# Tuning an antibody Fv against a DUF1918 protein

The starting design was an antibody Fv set against a DUF1918 domain-containing protein from Nocardioidaceae.

Target: MDNEPNVILRGGPADGEVRRLPELGEPMPYEDEGGGSITYFDTGETAEQAGVALRVYEPHRRPG

Starting design: VH: QVKLVESGGGVVQPGRSLRLSCEASGFKFRSSAMHWVRQAPGKGLEWVAVILSNGPFPYYADSVKGRFTISRDNSKNTVFMQMDSLRAEDTAVYYCHREKGGLSGYHGYWGQGTLVTVSS VL: DIQMTQSPSTLSASVGDRVTITCRASQSISSYLAWYQQKAGKAPKLLIYKASTLESGVPSRFSGSGSETDFTLTISSLQPDDVATYYCQQYKSAPLTFGQGTKVEIK

Modelled complex:
Amino acid sequence: MDNEPNVILRGGPADGEVRRLPELGEPMPYEDEGGGSITYFDTGETAEQAGVALRVYEPHRRPG
Amino acid sequence: QVKLVESGGGVVQPGRSLRLSCEASGFKFRSSAMHWVRQAPGKGLEWVAVILSNGPFPYYADSVKGRFTISRDNSKNTVFMQMDSLRAEDTAVYYCHREKGGLSGYHGYWGQGTLVTVSS
Amino acid sequence: DIQMTQSPSTLSASVGDRVTITCRASQSISSYLAWYQQKAGKAPKLLIYKASTLESGVPSRFSGSGSETDFTLTISSLQPDDVATYYCQQYKSAPLTFGQGTKVEIK
Repeated sequence: MDNEPNVILRGGPADGEVRRLPELGEPMPYEDEGGGSITYFDTGETAEQAGVALRVYEPHRRPG
Repeated sequence: QVKLVESGGGVVQPGRSLRLSCEASGFKFRSSAMHWVRQAPGKGLEWVAVILSNGPFPYYADSVKGRFTISRDNSKNTVFMQMDSLRAEDTAVYYCHREKGGLSGYHGYWGQGTLVTVSS
Repeated sequence: DIQMTQSPSTLSASVGDRVTITCRASQSISSYLAWYQQKAGKAPKLLIYKASTLESGVPSRFSGSGSETDFTLTISSLQPDDVATYYCQQYKSAPLTFGQGTKVEIK
């Protein structure tokens, strides 16, 4: 279903929030209410919220 | 302190409707999935519905699909459940339940419940 | 749908006994299993999530084990405060089904 969520955010100001992104893998920009901006990055992990499988995004790329 | 207070239960005849409310405080409501779980008198727990965090993503048990509608108002920190076409088997205590943690489907906090009785 | 089969239905034991409750899933749920305690007239309380992780504030006599389809809740030394009904719940896939419950009593 195109309107089903596919992403969950871990950490940062949007911790726990879900999204529907058109393409997984691409960084997701986020603007918090204070006007700051942060980017969430695809971790490649899958997690569940209420039994719904979601790709995990985090606010920082992990160093290699 | 996390607090969940359910209301809207009562006694109704089969085929009628009720609207349950759950008022939440003490946490970032917008970032939590919110569930309804029911328990018929003397019986076990039955998951009924969930609405995912920050969005209109509801999911339902088969026993209530098409009759029950879960919704949330993030500005009022409130979860609702509209229950239409009620049946005797819907008689239960209905618990509002916050999913603990942002990345787990496990249940952390529960309200006190509100009793719904469907009888002729 | 994933069915959760819990056993026994009722368990009677003495204070200090080791108590074991089992929960079996009809298909693999990895480790996405929670255990709840419910005392008479009260809402359920989370004891364990991710099959083996103890919730904050829960006594260490409670432990959980298992993965895939077979899971166990253990109370290492039963206390009077542990008289309750215990439920497992899978949260791998909606609908988030519960086991039928196990009532634990002191004899």

HC and LC mark the antibody's heavy and light chains, each numbered sequentially; residues without a prefix belong to the target. All structures and binding outcomes here were computed, and none was measured.

The Fv spanned two stretches of the target. Along P13–V18, HC K28, S31 and S53 hydrogen-bonded to the backbone, HC R30 formed a salt bridge with E17, and HC F57 lay against V18 and nearby P5. Along A47–V52, HC S53 bonded to Q49, HC E99 bonded to the A50 backbone, and HC V50 and LC L96 flanked A50. LC Y32 and K92 met E48, while HC L103 rested on I8, R10 and A47.

Mutant 1. With HC N54→G and LC Y91→V, predicted affinity rose. HC N54 had leaned on E17, whereas glycine made a backbone-to-backbone hydrogen bond with G16, perhaps because it let the loop approach more closely. LC position 91 remained marginal. HC S104 gained contacts along E48–A50, although HC Y59 lost its bond to E4. Neither swap was tested alone, and both entered the working design.

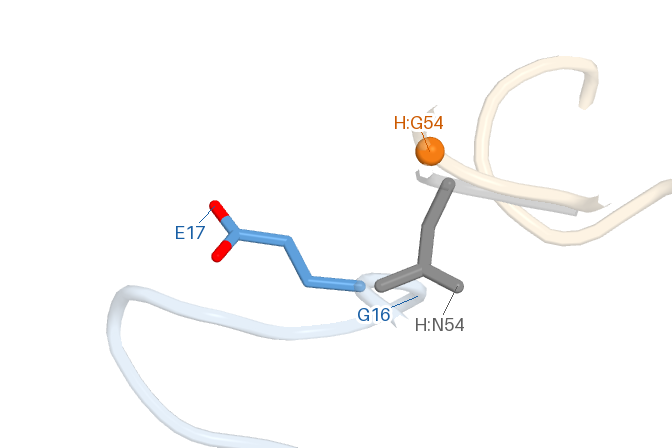
HC N54→G beside G16 and E17, with the old binder laid onto the new pose; old side chains are gray, new ones orange and target residues blue. In every panel, a dashed line is a polar contact in that particular model; the text counts only contacts that most of the models share.

Mutant 2. HC R30→G, F57→I and S104→K were predicted to weaken binding greatly and were discarded. No reliable complex emerged, so only the old contacts offered clues. Glycine could not replace arginine's salt bridge to E17, isoleucine offered less surface to P5 and V18, and lysine may have crowded serine's site along E48–G51.

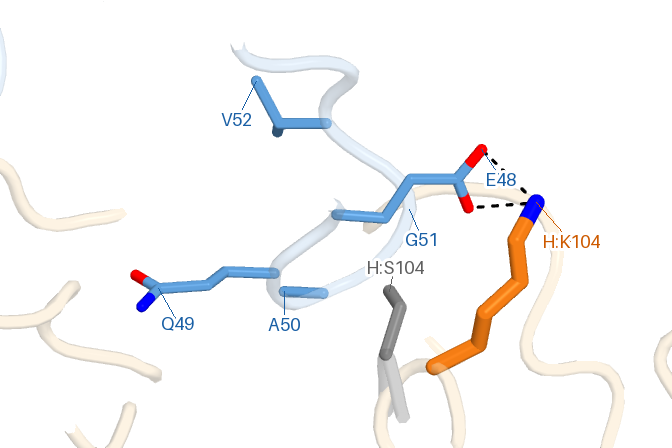
HC S104→K with target residues E48 to V52.

Mutant 3. The pairing of HC G105→R with LC L96→D badly underperformed in silico and was dropped. Its placement on the target was uncertain. Both original residues had bordered A50, and a bulky arginine or a charged aspartate would plausibly fit poorly around that small, nonpolar side chain.

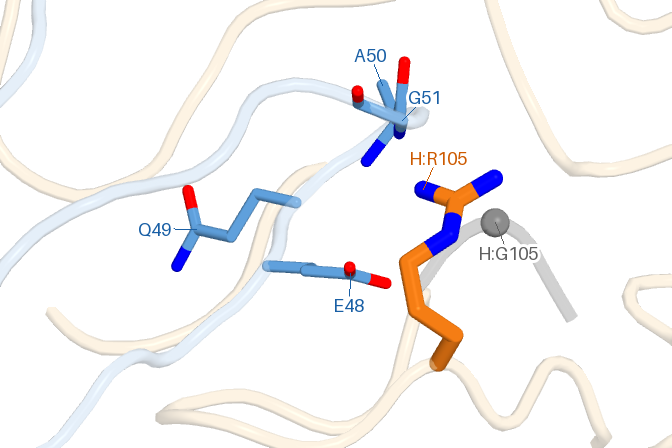
HC G105→R near E48 to G51, with the mutant laid onto the earlier pose.

Mutant 4. Predicted affinity fell with HC S31→N and LC K92→Y, and neither was kept. Where serine had only grazed the target, HC N31 hydrogen-bonded to D15, G16 and Q49; LC position 92 still just brushed G51. The contacts did not explain the decline, though new hydrogen bonds must always repay the cost of displacing water.

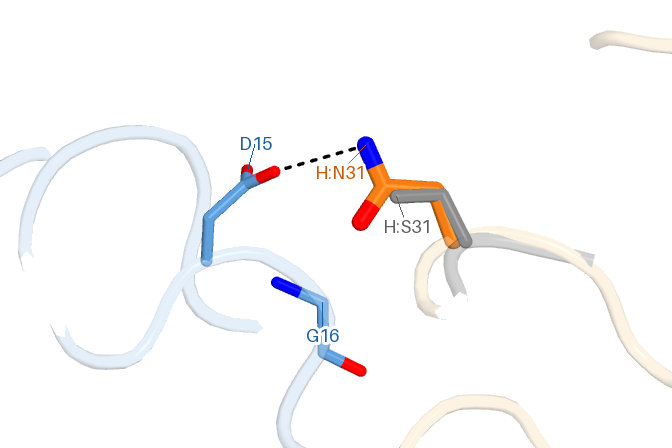
HC S31→N beside D15 and G16.

Mutant 5. HC R30→K with Y59→W underperformed the working design in silico. Lysine preserved the E17 salt bridge and the bond to the D15 backbone, and tryptophan covered V52 as tyrosine had. These conservative swaps left no obvious defect to account for the result.

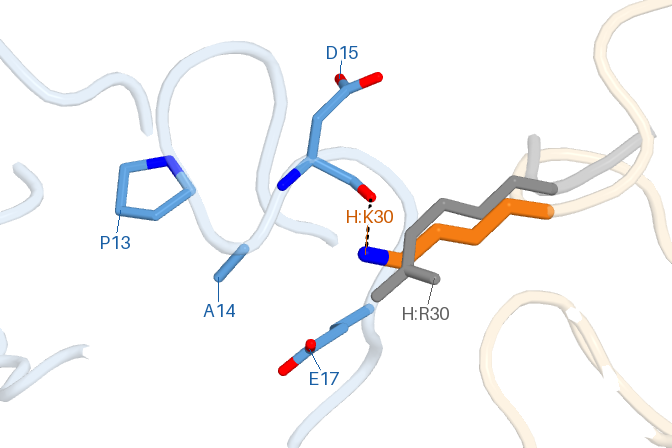
HC R30→K with P13, A14, D15 and E17.

Mutant 6. Combining HC E99→R and LC Y32→E was predicted to weaken binding, and the pair was set aside. Arginine gave up glutamate's contact with Q49 and its bond to the A50 backbone. On the light chain, a tyrosine that had bonded to E48 became a negative charge beside it, probably a repulsive one. HC S104 also lost contacts along this stretch.

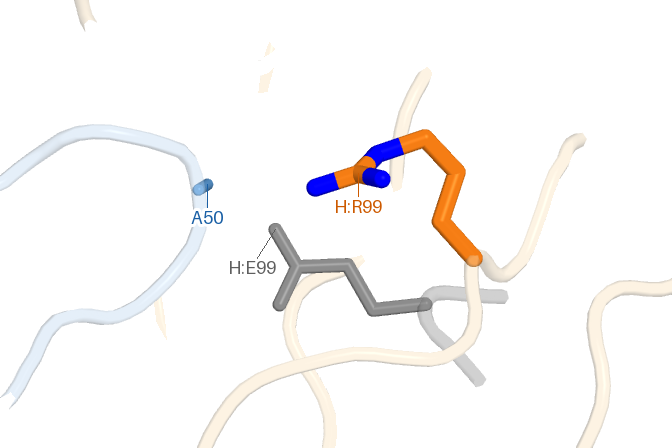
HC E99→R near A50, with the old binder laid onto the new pose.

Mutant 7. HC G102→S, HC H107→T and LC S93→G together outperformed the working design in silico, and all were carried forward. HC G102 had made no lasting contact, but serine settled against A47 and E48 and bonded to the E48 backbone. HC L103 gained T46 and A47 as HC S104 lost contacts along E48–A50. The other swapped positions touched little or nothing, making serine the likeliest contributor, though it was not isolated.

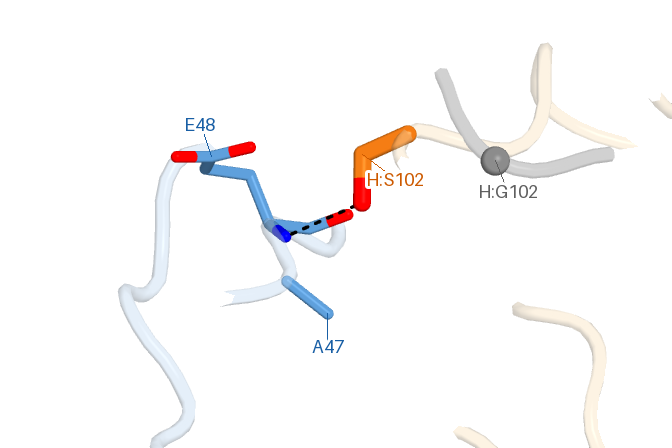
HC G102→S beside A47 and E48.

Mutant 8. On its own, HC S31→I raised predicted affinity, and it joined the working design. Isoleucine lay against D15 and G16, which serine had only skimmed. Glycine leaves the backbone exposed, so a nonpolar side chain may have covered this surface well. HC L103 also picked up I8 and V56 in place of T46, while the bond from HC G54 to G16 disappeared.

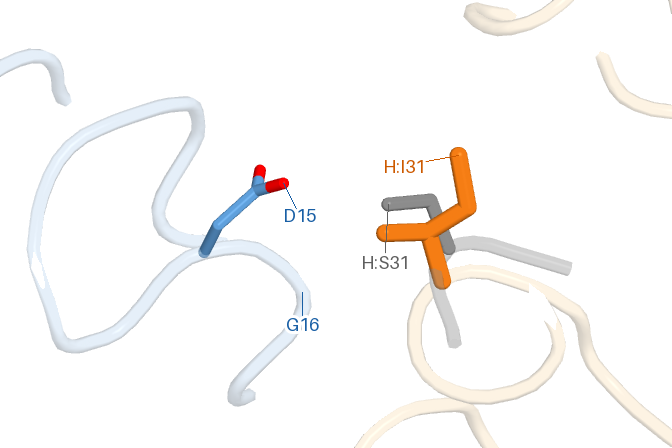
HC S31→I beside D15 and G16.

Mutant 9. HC I31→T, HC L103→I and LC K92→N lowered predicted affinity and were not retained. Threonine still covered D15 and G16, and LC position 92 stayed peripheral. The clearest difference was at HC 103, where isoleucine left I8 and V56 and met E45, keeping A47. Trading nonpolar partners for a charged one may have been costly.

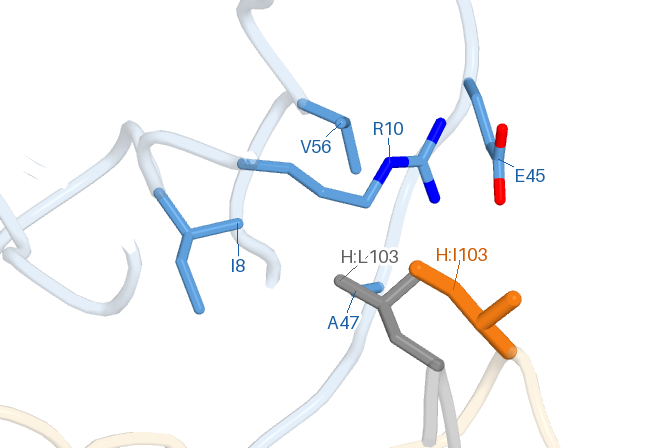
HC L103→I with I8, R10, E45, A47 and V56.

Mutant 10. With HC K28→R and S102→K, the design underperformed in silico and was passed over. Arginine maintained lysine's salt bridge to D15. The long HC K102 bonded to the backbone of T46 instead of E48, and HC I31 lost its fit against D15 and G16, suggesting a less favorable seating.

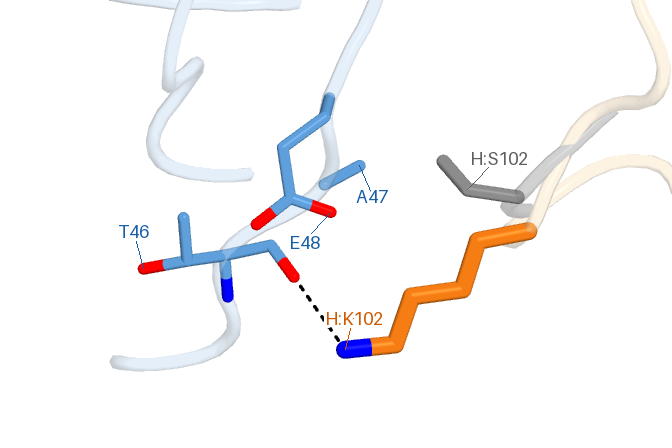
HC S102→K with T46, A47 and E48.

Mutant 11. HC L103→I alone was predicted to weaken binding, so leucine stayed. Isoleucine held A47 but lost I8 and V56, and hydrogen bonds gained elsewhere did not compensate. The two residues are isomers, which pointed to shape: leucine branches farther from the backbone and probably reached this patch better. This swap could have accounted for the decline in mutant 9.

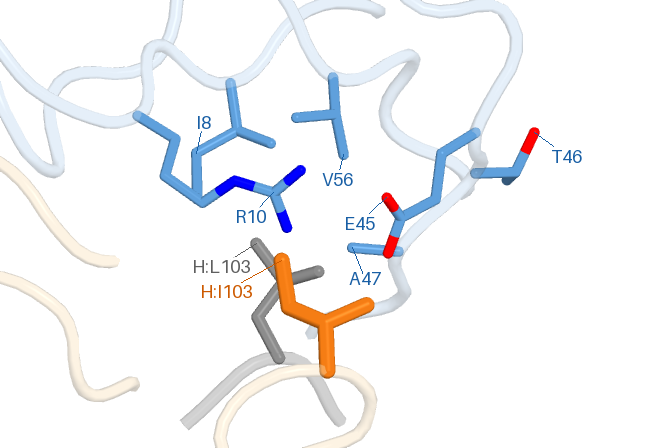
HC L103→I with I8, R10, E45 to A47 and V56.

Mutant 12. Predicted affinity dropped with HC G55→V, and glycine was retained. Valine added contact with E17 where there had been no steady one, but HC I31 slipped from D15 and G16, and HC L103 from I8. A branched residue may have strained a loop that needed glycine's flexibility.

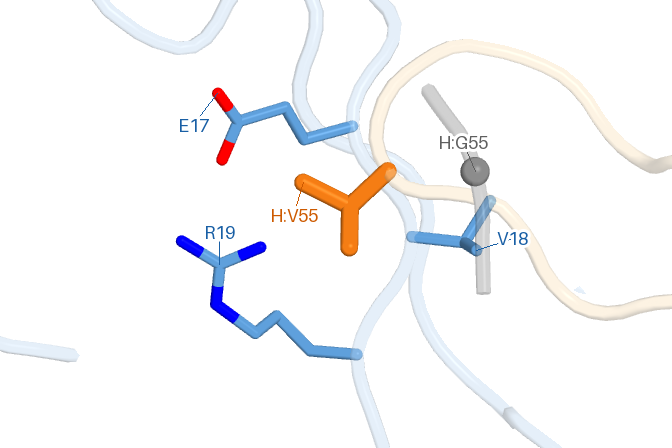
HC G55→V near E17, V18 and R19.

Mutant 13. LC K92→N left predicted affinity essentially unchanged and was not adopted. Lysine's initial salt bridge with E48 was already absent from the working design, and both residues merely brushed G51. This swap was therefore an unlikely cause of the decline in mutant 9.

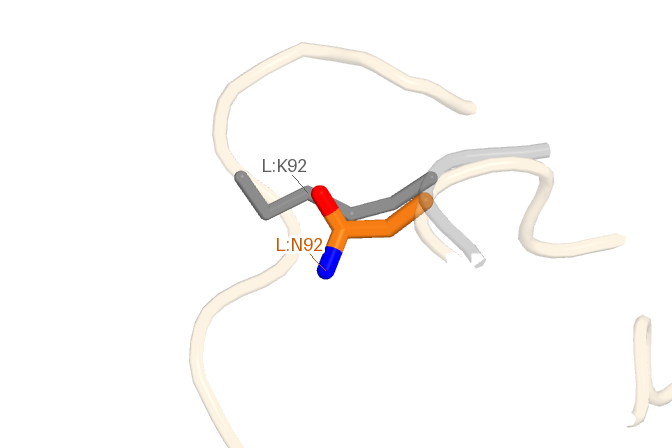
LC K92→N, with no target residue close enough to be drawn.

Mutant 14. HC E99→I and L103→W sent predicted affinity sharply down, and both were discarded. The complex could not be modelled with confidence. Isoleucine's side chain could not reproduce glutamate's bond to the A50 backbone, and tryptophan may have been too large for leucine's place among I8, A47 and V56.

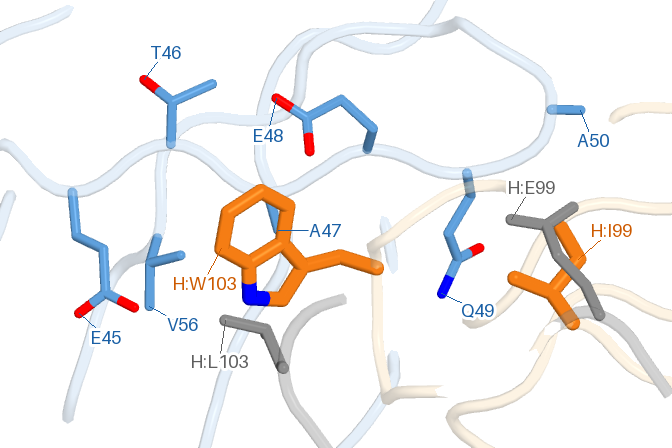
HC L103→W and E99→I near E45 to A50 and V56, with the mutant laid onto the earlier pose.

Mutant 15. HC R30→N, E99→D and S102→T fell far below the working design in silico. All kept their hydrogen bonds to the target backbone, but neutral asparagine lost the E17 salt bridge. That was the most visible explanation, although the shorter aspartate or branched threonine could also have contributed.

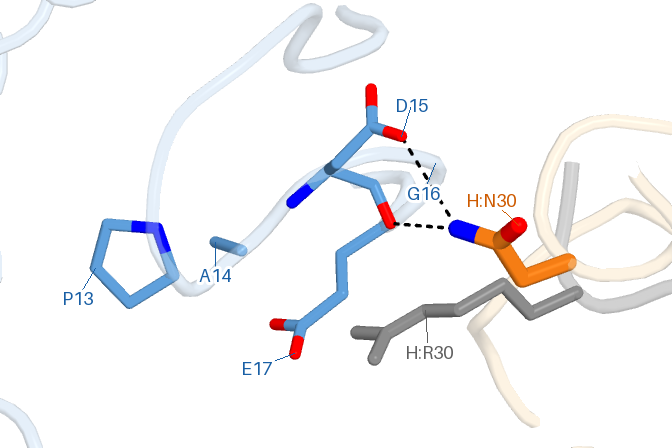
HC R30→N with target residues P13 to E17.

Mutant 16. HC R30→S with S53→F was predicted to weaken binding severely, and the working design stood. No dependable binding geometry was found. Serine at HC 30 lacked the charge to pair with E17. Phenylalanine put a large ring where a small serine had linked G16 and Q49, probably crowding the junction of the two stretches.

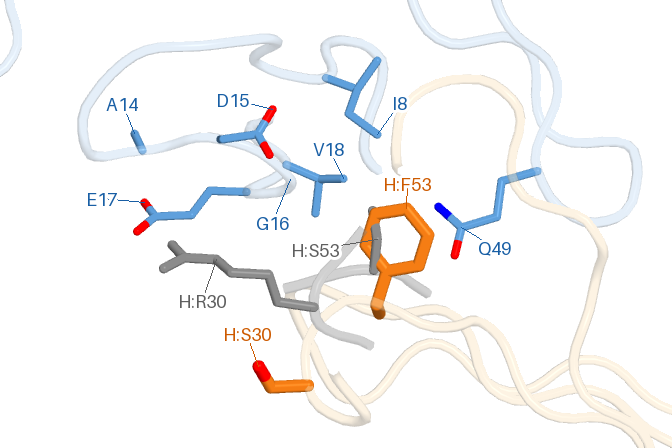
HC S53→F and R30→S with I8, A14 to V18 and Q49.

Mutant 17. HC G55→V, K100→R and L103→I underperformed in silico and were left out. Valine only skimmed E17 and V18, neither residue at HC 100 engaged the target, and isoleucine kept A47 and V56 but lost I8. The swaps at HC 55 and 103 had each lowered predicted affinity alone, and either could explain the result.

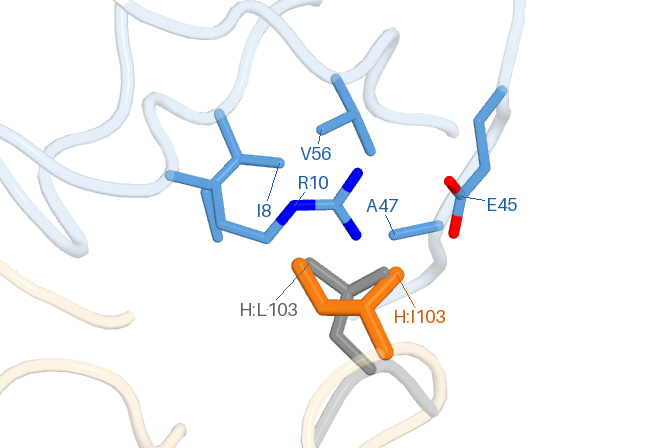
HC L103→I with I8, R10, E45, A47 and V56.

The best design was mutant 8, carrying HC S31→I, N54→G, G102→S and H107→T with LC Y91→V and S93→G. Its interface was confidently modelled, and its predicted affinity was far above that of the start.

Final design: VH: QVKLVESGGGVVQPGRSLRLSCEASGFKFRISAMHWVRQAPGKGLEWVAVILSGGPFPYYADSVKGRFTISRDNSKNTVFMQMDSLRAEDTAVYYCHREKGSLSGYTGYWGQGTLVTVSS VL: DIQMTQSPSTLSASVGDRVTITCRASQSISSYLAWYQQKAGKAPKLLIYKASTLESGVPSRFSGSGSETDFTLTISSLQPDDVATYYCQQVKGAPLTFGQGTKVEIK

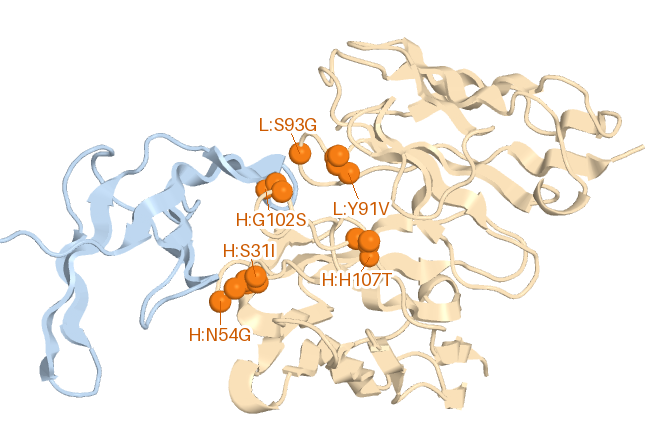
The final complex, with the target pale blue, the binder pale orange and side chains that differ from the start as orange spheres.

Against this target, the predictions favored a binder that gripped both D15–V18 and A47–V52. The best-isolated preferences were isoleucine over serine at HC 31 to cover D15 and G16, leucine over isoleucine at HC 103 to reach I8, A47 and V56, and glycine over valine at HC 55. Combined swaps gave less certain support to arginine at HC 30 opposite E17, glycine at HC 54, small serines at HC 53 and 102, and glutamate at HC 99 bonding to the A50 backbone. The favored design also kept a positive residue at HC 28 beside D15, aromatic rings at HC 57, HC 59 and LC 32, and nonpolar LC L96 beside A50.

The predictions argued against removing the positive charge opposite E17, placing a negative one beside E48, or adding bulk or charge around Q49 and A50. Extra hydrogen bonds did not guarantee higher predicted affinity, and well-fitting side chains appeared to matter more.